User: What surface does this minibinder cover on its target, the DUF192 domain-containing protein from Salibacterium salarium?

Target: MKIRKHDGVYISEKIEWGRTIWTRARGLIGKNLDSDAAFILSPCNQIHTWFMKEEIDCVFLNKDNEIVYILSNCPPWRASKKIKNATCVVELPSGKVDEMNIQIGESLFIES

Starting binder: GEEDDDFQEDINASKERGMQFMLNAFEKLAKKSKSGRIRKAYEKLKAARGQSVDAFQKVLEEALDVVEEELD

Co-folded model of the target and the binder:
């Protein structure tokens, strides 16, 4: 599965999902994201970077996959506030949001 | 509450919450699992709760490896 922007540019070509209580809790602990990878937490409206060893970028999506909130270069040992309209969070390598010019109000497309 | 800060707690509080969160998640996994290895990993993690965050994290990462091996 892949994630792309409206203009057809791919931001991730490797997706891993956290859909269960365990996989969402486990998250990325002890793992690294390759430059083309993403980890998607669903359902999710609040993130934590507990036990992380590196910064990550976090993109919060509503039910229509529109970006409603962004945390760039989020350091380890942080927890976000709850984002009321978010139903999903896409975790990306740190700097990806800036590199790909990902902005609030855009839609992301998650494709097989 | 106020919604203008991205992060709302100090680092020490965050570390305490993270350790307790993972211990609780592991407890739930261990209760549902038939694996003695997963149960033993949970008990090691529980014992590490009273240690430093770094010590807990080392045990946590080992415990996560056990879970992944058992689920494969």
């Amino acid at each position: 599965m892949k994630i792309r922007k409206h203009d057809g540019v791919y931001i991730s070509e490797k997706i891993e999902w956290g859909r269960t209580i365990w996989t969402r809790a486990r998250g990325l602990i002890g793992k690294n994201l390759d430059s083309d990878a993403a980890f998607i937490l669903s359902p999710c409206n609040q993130i934590h970077t507990w036990f992380m060893k590196e910064e990550i970028d976090c993109v919060f999506l509503n039910k229509d996959n529109e970006i409603v909130y962004i945390l760039s270069n989020c350091p380890p040992w942080r927890a976000s506030k709850k984002i009321k309209n978010a139903t999903c969070v896409v975790e990306l390598p740190s700097g990806k949001v800036d590199e790909m010019n990902i902005q609030i109000g855009e839609s992301l497309f998650i494709e097989s | 509450g106020e919604e203008d800060d991205d992060f709302q707690e100090d680092i020490n509080a965050s570390k305490e919450r993270g350790m307790q969160f993972m211990l609780n998640a592991f407890e739930k996994l261990a209760k549902k699992s038939k694996s003695g290895r997963i149960r033993k990993a949970y008990e090691k993690l529980k014992a590490a709760r009273g240690q430093s965050v770094d010590a807990f994290q080392k045990v946590l990462e080992e415990a996560l490896d056990v879970v992944e091996e058992e689920l494969d």

Reply: It covers a largely hydrophobic patch: the target's helical Trp22 and Ala25 and loop residues Ile29, Trp50, Phe51 and Trp77, bordered by Arg26 and Arg78. The binder's first and third helices make most contacts. All structures and binding changes here are computed, with no measurement to confirm them. Each mutant is built from and compared with the reference, the best design so far.

User: What do p.Ser14Gly and p.Leu29Asn do to the binder?

Reply: Predicted affinity falls. Both lie in the first helix. Gly14 lacks serine's hydrogen bonds to target Trp50 and the Trp77 backbone, while polar Asn29 only grazes target Trp22, which leucine covers. Either loss could matter.

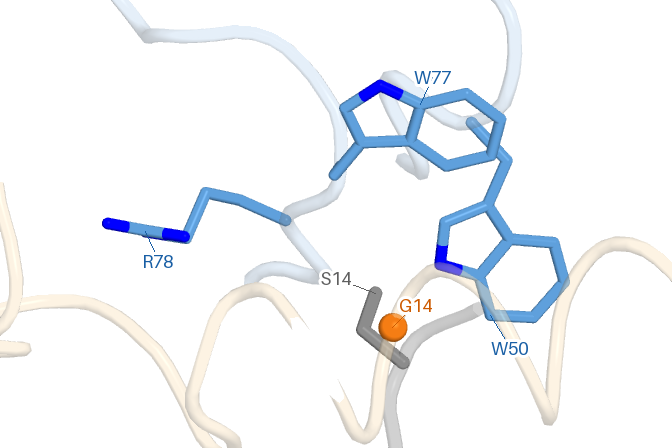
The p.Ser14Gly site beside target Trp50, Trp77 and Arg78, with the old side chain gray, the new orange and the target blue. Dashes in these pictures mark polar contacts in a single prediction; the text counts only contacts that most of the models share.

User: And p.Arg17Glu, p.Phe21Leu and p.Leu64Ile?

Reply: Predicted binding is greatly reduced. Yet positions 17 and 21 still touch target Trp50, and 64, in the third helix, still meets target Trp22, Arg26 and Ile29. The reversed charge or lost aromatic ring may be responsible, but the contacts don't say.

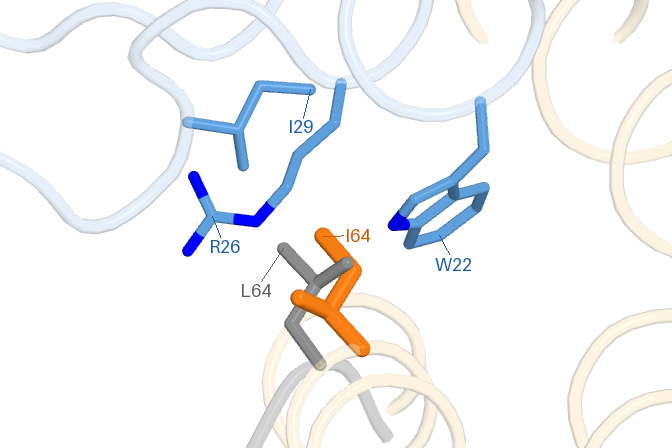
The p.Leu64Ile change with target Trp22, Arg26 and Ile29.

User: What about p.Glu3Asn, p.Ile11Val and p.Lys28Ser?

Reply: Predicted binding is essentially unchanged. Positions 3 and 28 have no lasting hold on the target, and either side chain at 11 merely brushes target Trp77, so little seems at stake.

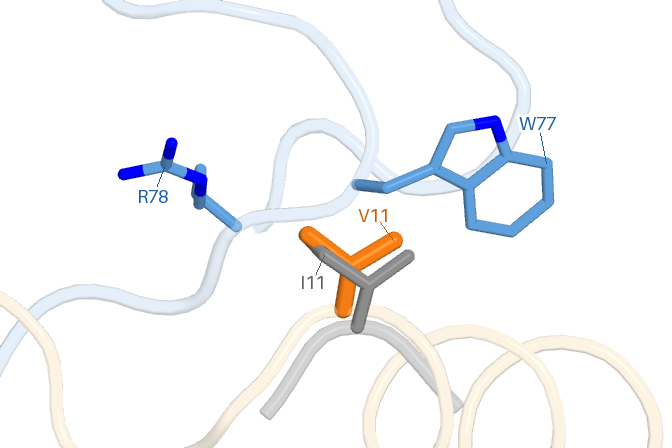
The p.Ile11Val change near target Trp77 and Arg78.

User: How do p.Glu2Pro and p.Asp72Gln fare?

Reply: Predicted affinity rises, and this mutant becomes the reference. In the binder's N-terminal loop, Pro2 rests against target Asn73, where glutamate has no stable partner; position 72 stays clear of the target. Proline may steady the loop, though both changes also remove negative charge.

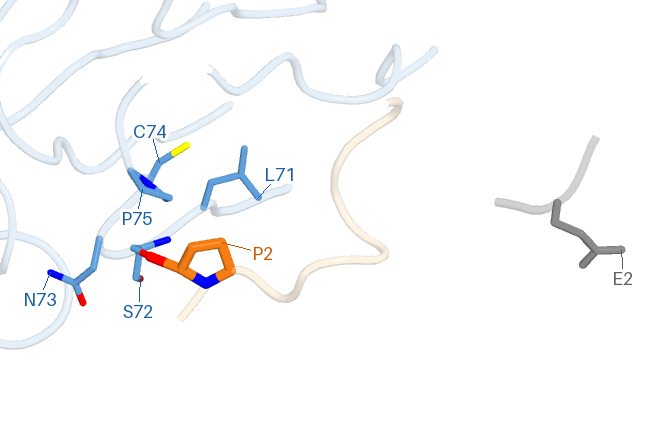
The p.Glu2Pro change by target Leu71 through Pro75, with the old binder overlaid on the new pose.

User: What follows from p.Gly18Ile, p.Phe26Tyr and p.Leu29Tyr?

Reply: A large fall in predicted affinity. Ile18 reaches target Trp50, Phe51 and Trp77, which glycine hardly touches, but binder Ser14 loses its hydrogen bonds. Both tyrosines let go of target Trp22. Added bulk may push the first helix out of place.

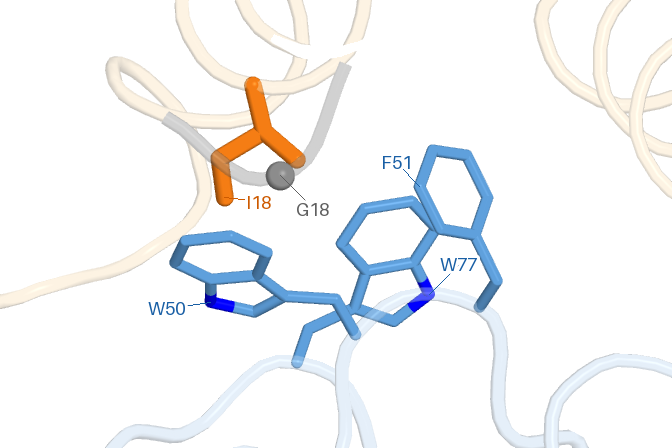
The p.Gly18Ile change among target Trp50, Phe51 and Trp77.

User: And p.Pro2Glu, p.Ile11Glu and p.Glu68Asp?

Reply: Predicted affinity holds level. The proline's contact goes, while Glu11 forms a salt bridge with target Arg78. The shorter Asp68 keeps the bridge to target Arg26 but not Lys31. Gains and losses may cancel.

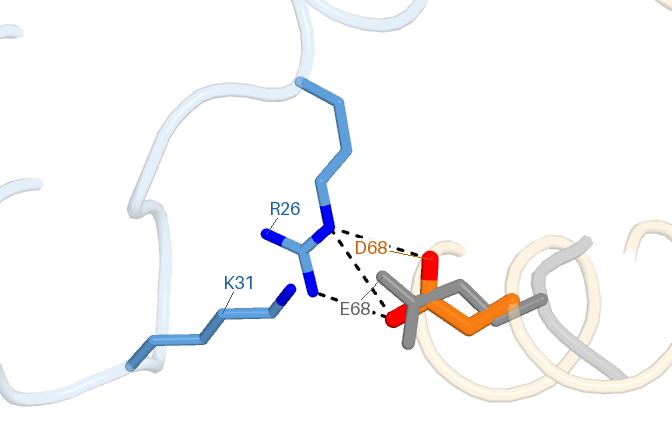
The p.Glu68Asp change with target Arg26 and Lys31.

User: What happens with p.Phe7Gln, p.Arg17Tyr and p.Glu68Gln?

Reply: Predicted binding stays about the same, though the pose moves. Gln7 gives up phenylalanine's contacts with target Cys74 and Arg78, Tyr17 only skims target Trp50, and Gln68 trades its salt bridges for a hydrogen bond to target Arg26. New contacts elsewhere may compensate.

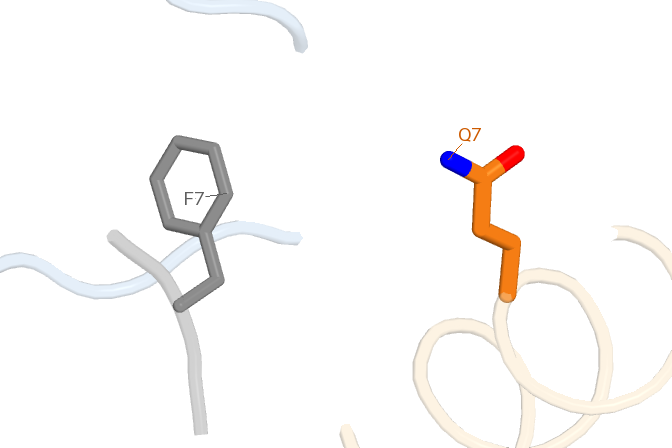
The p.Phe7Gln change, with the old binder overlaid on the new pose and no target residue near enough to draw.

User: How about p.Asp4His and p.Leu64Tyr?

Reply: Predicted affinity drops sharply. Position 4 has no steady partner either way. Tyr64 keeps leucine's target neighbors, Trp22, Arg26 and Ile29, while binder Glu68 loses its bridge to target Lys31. The ring may crowd this spot, though the contacts alone don't explain so large a drop.

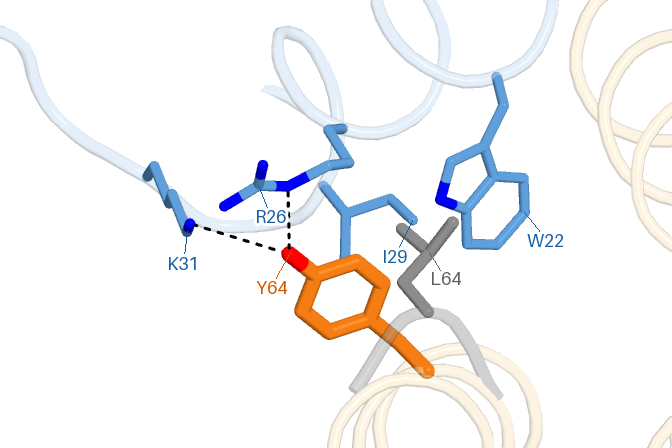
The p.Leu64Tyr change with target Trp22, Arg26, Ile29 and Lys31.

User: And p.Arg17Met with p.Leu29Ile?

Reply: Predicted binding is reduced. Position 17 still lies against target Trp50 and 29 against target Trp22, but a hydrogen bond from binder Ser14 to Trp50 disappears. Side-chain shape may matter here as well as hydrophobicity.

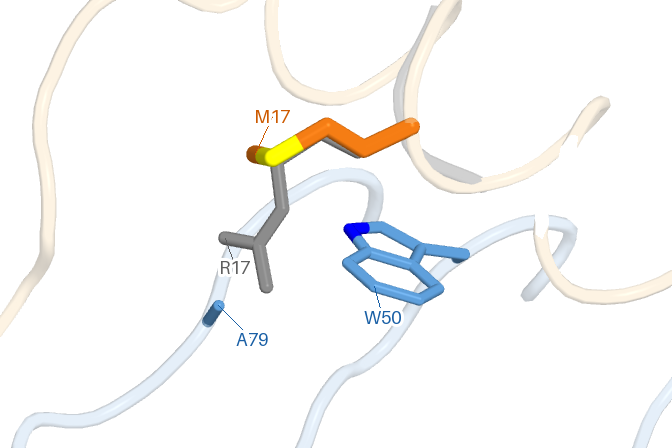
The p.Arg17Met change beside target Trp50 and Ala79.

User: What do p.Ser14Met, p.Leu29Met and p.Leu64Trp bring?

Reply: Much weaker predicted binding. Met14 replaces serine's hydrogen bonds with nonpolar contacts to target Trp50, Trp77 and Ala79. Met29 stays on target Trp22, but Trp64 loses target Ile29. Neighboring binder residues also lose contacts, suggesting a poorer fit overall.

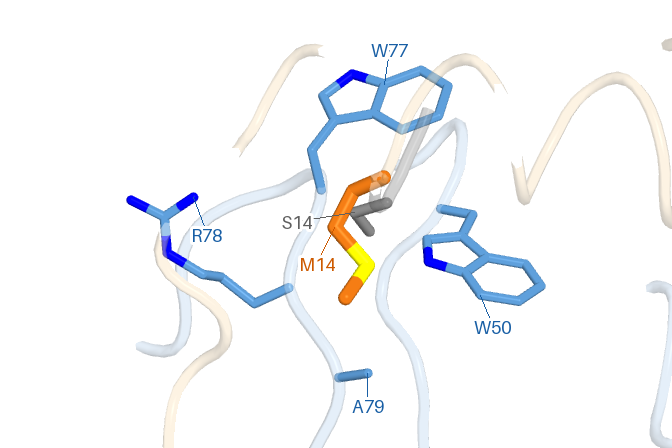
The p.Ser14Met change among target Trp50, Trp77, Arg78 and Ala79.

User: What about p.Lys15Arg and p.Leu64Ile?

Reply: Predicted affinity barely moves. Arg15, like lysine, is long and positive and lies along target Trp77; Ile64 keeps leucine's partners. This suggests the earlier mutant containing Ile64 suffers mainly from its changes at 17 or 21.

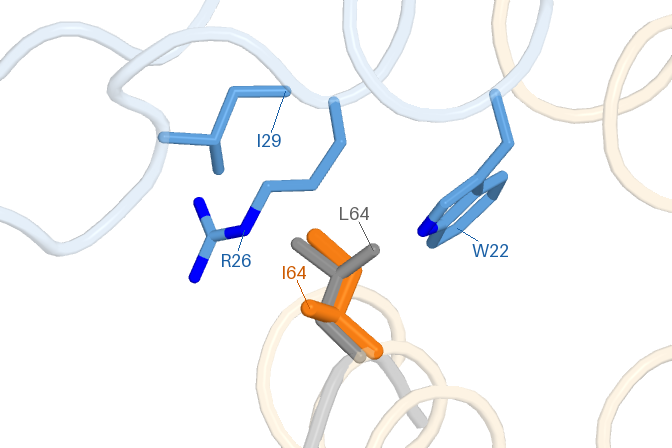
The p.Leu64Ile change against target Trp22, Arg26 and Ile29.

User: And p.Asp4Tyr, p.Ser14Leu and p.Glu68Trp?

Reply: Predicted affinity falls steeply. Tyr4 finds no partner. Leu14 touches target Trp50, Arg78 and Ala79 without serine's hydrogen bonds, and Trp68 leans on target Arg26 without glutamate's salt bridges. Nonpolar bulk seems a poor substitute at one or both sites.

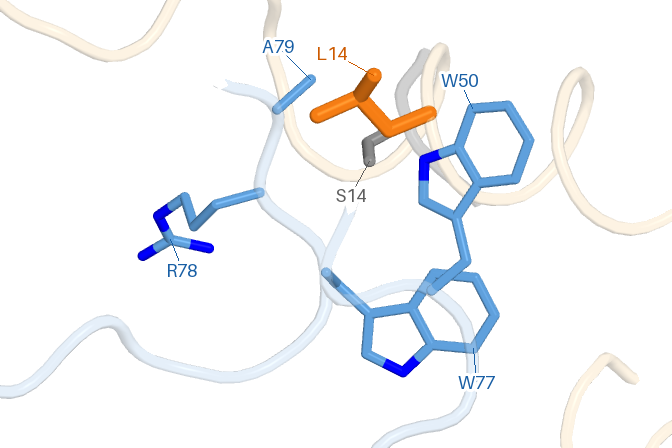
The p.Ser14Leu change with target Trp50, Trp77, Arg78 and Ala79.

User: How do p.Lys15Leu and p.Leu64Val compare?

Reply: They reduce predicted binding. Leu15 still meets target Trp77, but without a charge to complement the ring. The smaller Val64 touches target Ala25 and Arg26 and loses Trp22 and Ile29, perhaps underfilling the site.

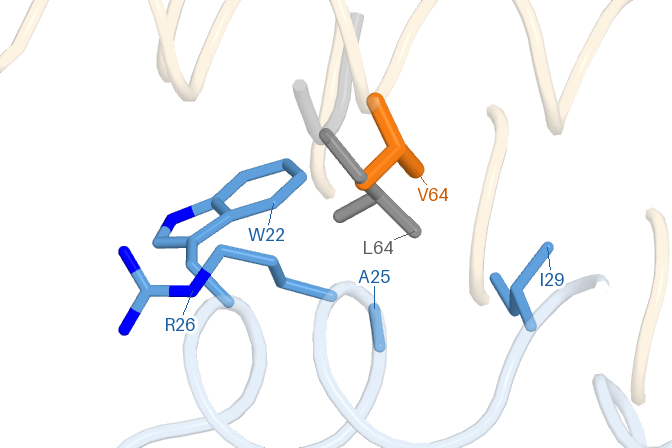
The p.Leu64Val change with target Trp22, Ala25, Arg26 and Ile29.

User: What comes of p.Asp6Gly, p.Phe7Leu and p.Val53Ser?

Reply: Lower predicted affinity. Gly6 pairs with the target Lys81 backbone but loses aspartate's hydrogen bond to target Tyr69. Leu7 keeps phenylalanine's partners and adds target Leu71. In the third helix, Ser53 drops valine's contact with target Trp77. Lost contacts or a floppier loop could be the cause.

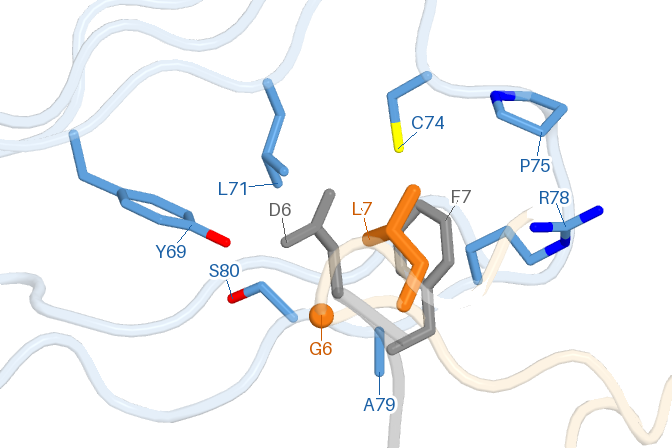
The p.Phe7Leu and p.Asp6Gly changes near target Tyr69, Leu71, Cys74 and Arg78.

User: And p.Gly1Ser, p.Gln8Val and p.Ile11Lys?

Reply: Predicted binding is improved, so these changes join the reference. Val8 loses glutamine's hydrogen bond to target Gln46, keeps the backbone bond to Ala79, and nestles against target Ala79, Ser80 and Lys81. Lys11 lies on target Trp77, whereas isoleucine touches Arg78; Ser1 has no partner. Valine's preference for extended backbones and lysine's attraction to aromatic rings may both help.

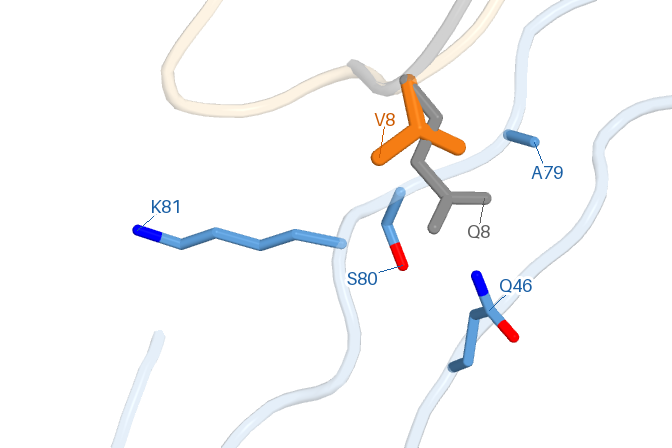
The p.Gln8Val change with target Gln46, Ala79, Ser80 and Lys81.

User: What about p.Phe7Met, p.Arg17Ile and p.Glu68Asp?

Reply: Predicted affinity declines. Met7 leaves target Cys74 and reaches Ala79 and Ser80, which binder Val8 no longer lies against. Ile17 stays on target Trp50 but lacks arginine's hydrogen bond to target His48. Asp68 makes a salt bridge to target Arg26, so the first two changes look likelier causes.

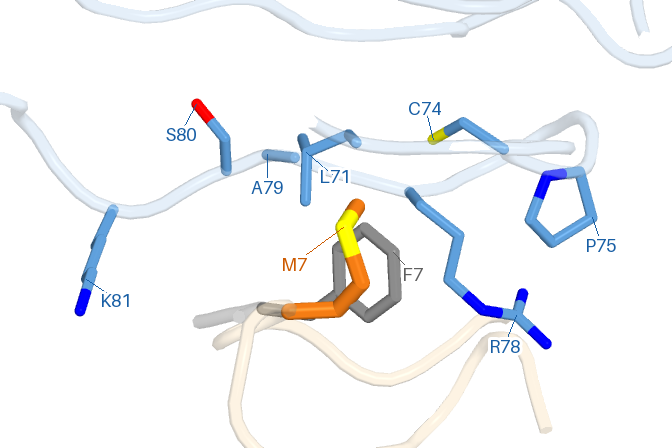
The p.Phe7Met change near target Leu71, Cys74, Arg78, Ala79 and Ser80.

User: How do p.Ala13Glu, p.Ser33Lys and p.Ala41Arg fare?

Reply: Predicted affinity rises, making this the reference. None of these positions, in the first and second helices, holds the target before or after, so contacts don't explain it. The charged side chains might stabilize the binder itself.

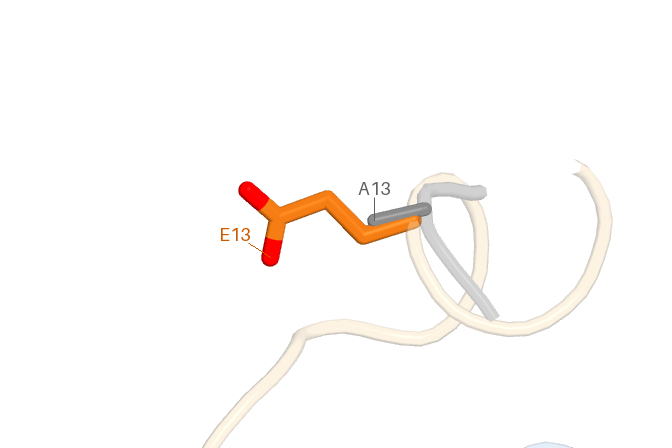
The p.Ala13Glu change, with no target residue near enough to draw.

User: And p.Asp6Gln, p.Ser14Ala and p.Arg17His?

Reply: Predicted binding weakens. Gln6 loses the hydrogen bond to target Tyr69, and Ala14 loses those to target Trp50, Trp77 and Arg78. His17 remains on Trp50. Binder Lys11 also moves from Trp77 toward the like-charged Arg78. The missing hydrogen bonds are a plausible cause.

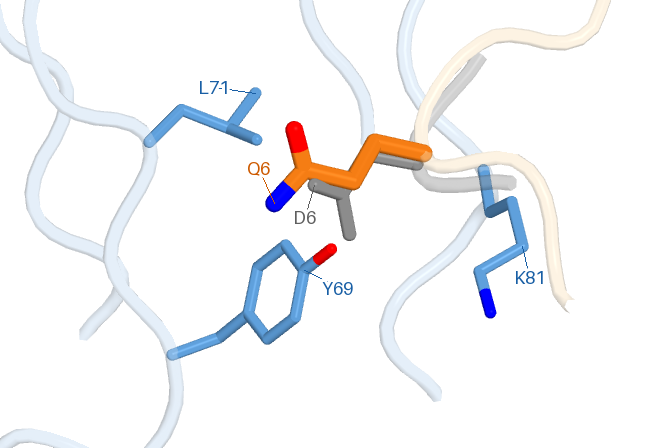
The p.Asp6Gln change with target Tyr69, Leu71 and Lys81.

User: What do p.Asp6Glu, p.Leu64Ile and p.Glu68Met do?

Reply: They leave predicted binding about unchanged. Glu6 preserves aspartate's bonds to target Tyr69 and Lys81. Ile64 swaps target Trp22 for Arg26, while Met68 gives up the salt bridge and touches both, perhaps making up the difference.

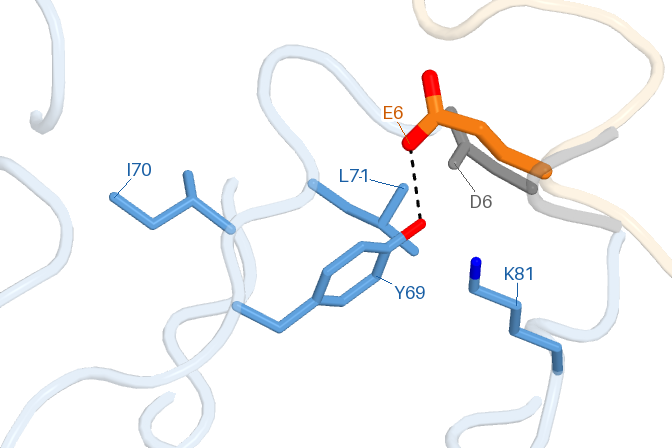
The p.Asp6Glu change with target Tyr69, Ile70, Leu71 and Lys81.

User: Which design is best overall?

Reply: The one carrying p.Gly1Ser, p.Glu2Pro, p.Gln8Val, p.Ile11Lys, p.Ala13Glu, p.Ser33Lys, p.Ala41Arg and p.Asp72Gln. Its predicted binding is far better than the starting binder's, and its interface is confidently modelled.

Final binder: SPEDDDFVEDKNESKERGMQFMLNAFEKLAKKKKSGRIRKRYEKLKAARGQSVDAFQKVLEEALDVVEEELQ

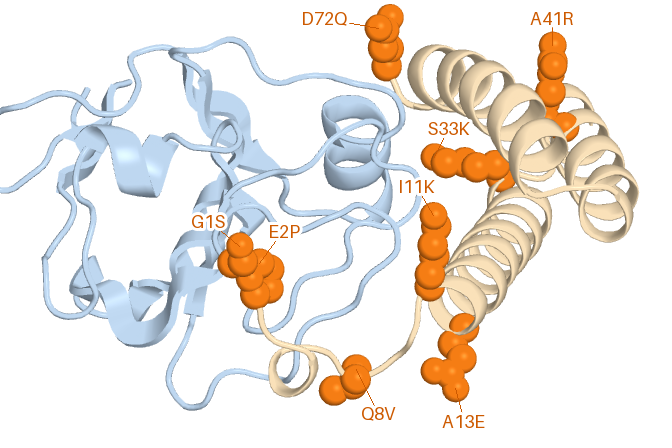
The final complex, with the target pale blue, the binder pale orange and side chains that differ from the start as orange spheres.

User: So what does this target want from a binder?

Reply: The predictions favor a close-fitting hydrophobic face edged with hydrogen bonds, though the grouped changes leave individual credit uncertain. Binder Phe26, Leu29 and Leu64 cover target Trp22; Phe21 and Arg17 cover Trp50; Met19, Met22, Phe56 and Leu60 surround Phe51; and Lys11, Lys15 and Val53 flank Trp77.

On the binder, they favor small, hydrogen-bonding serine at 14, leucine at 29, leucine or isoleucine at 64, lysine or arginine at 15, and keeping arginine at 17. In the N-terminal loop, an acidic residue at 6 suits target Tyr69, and valine at 8 suits target Ala79 through Lys81. Position 68 is more forgiving and need not form a salt bridge.

The changes to avoid are those found in mutants with reduced predicted binding: removing the hydroxyl at 14, replacing Leu29, putting valine or an aromatic ring at 64, and adding bulk at 18 and 26 together.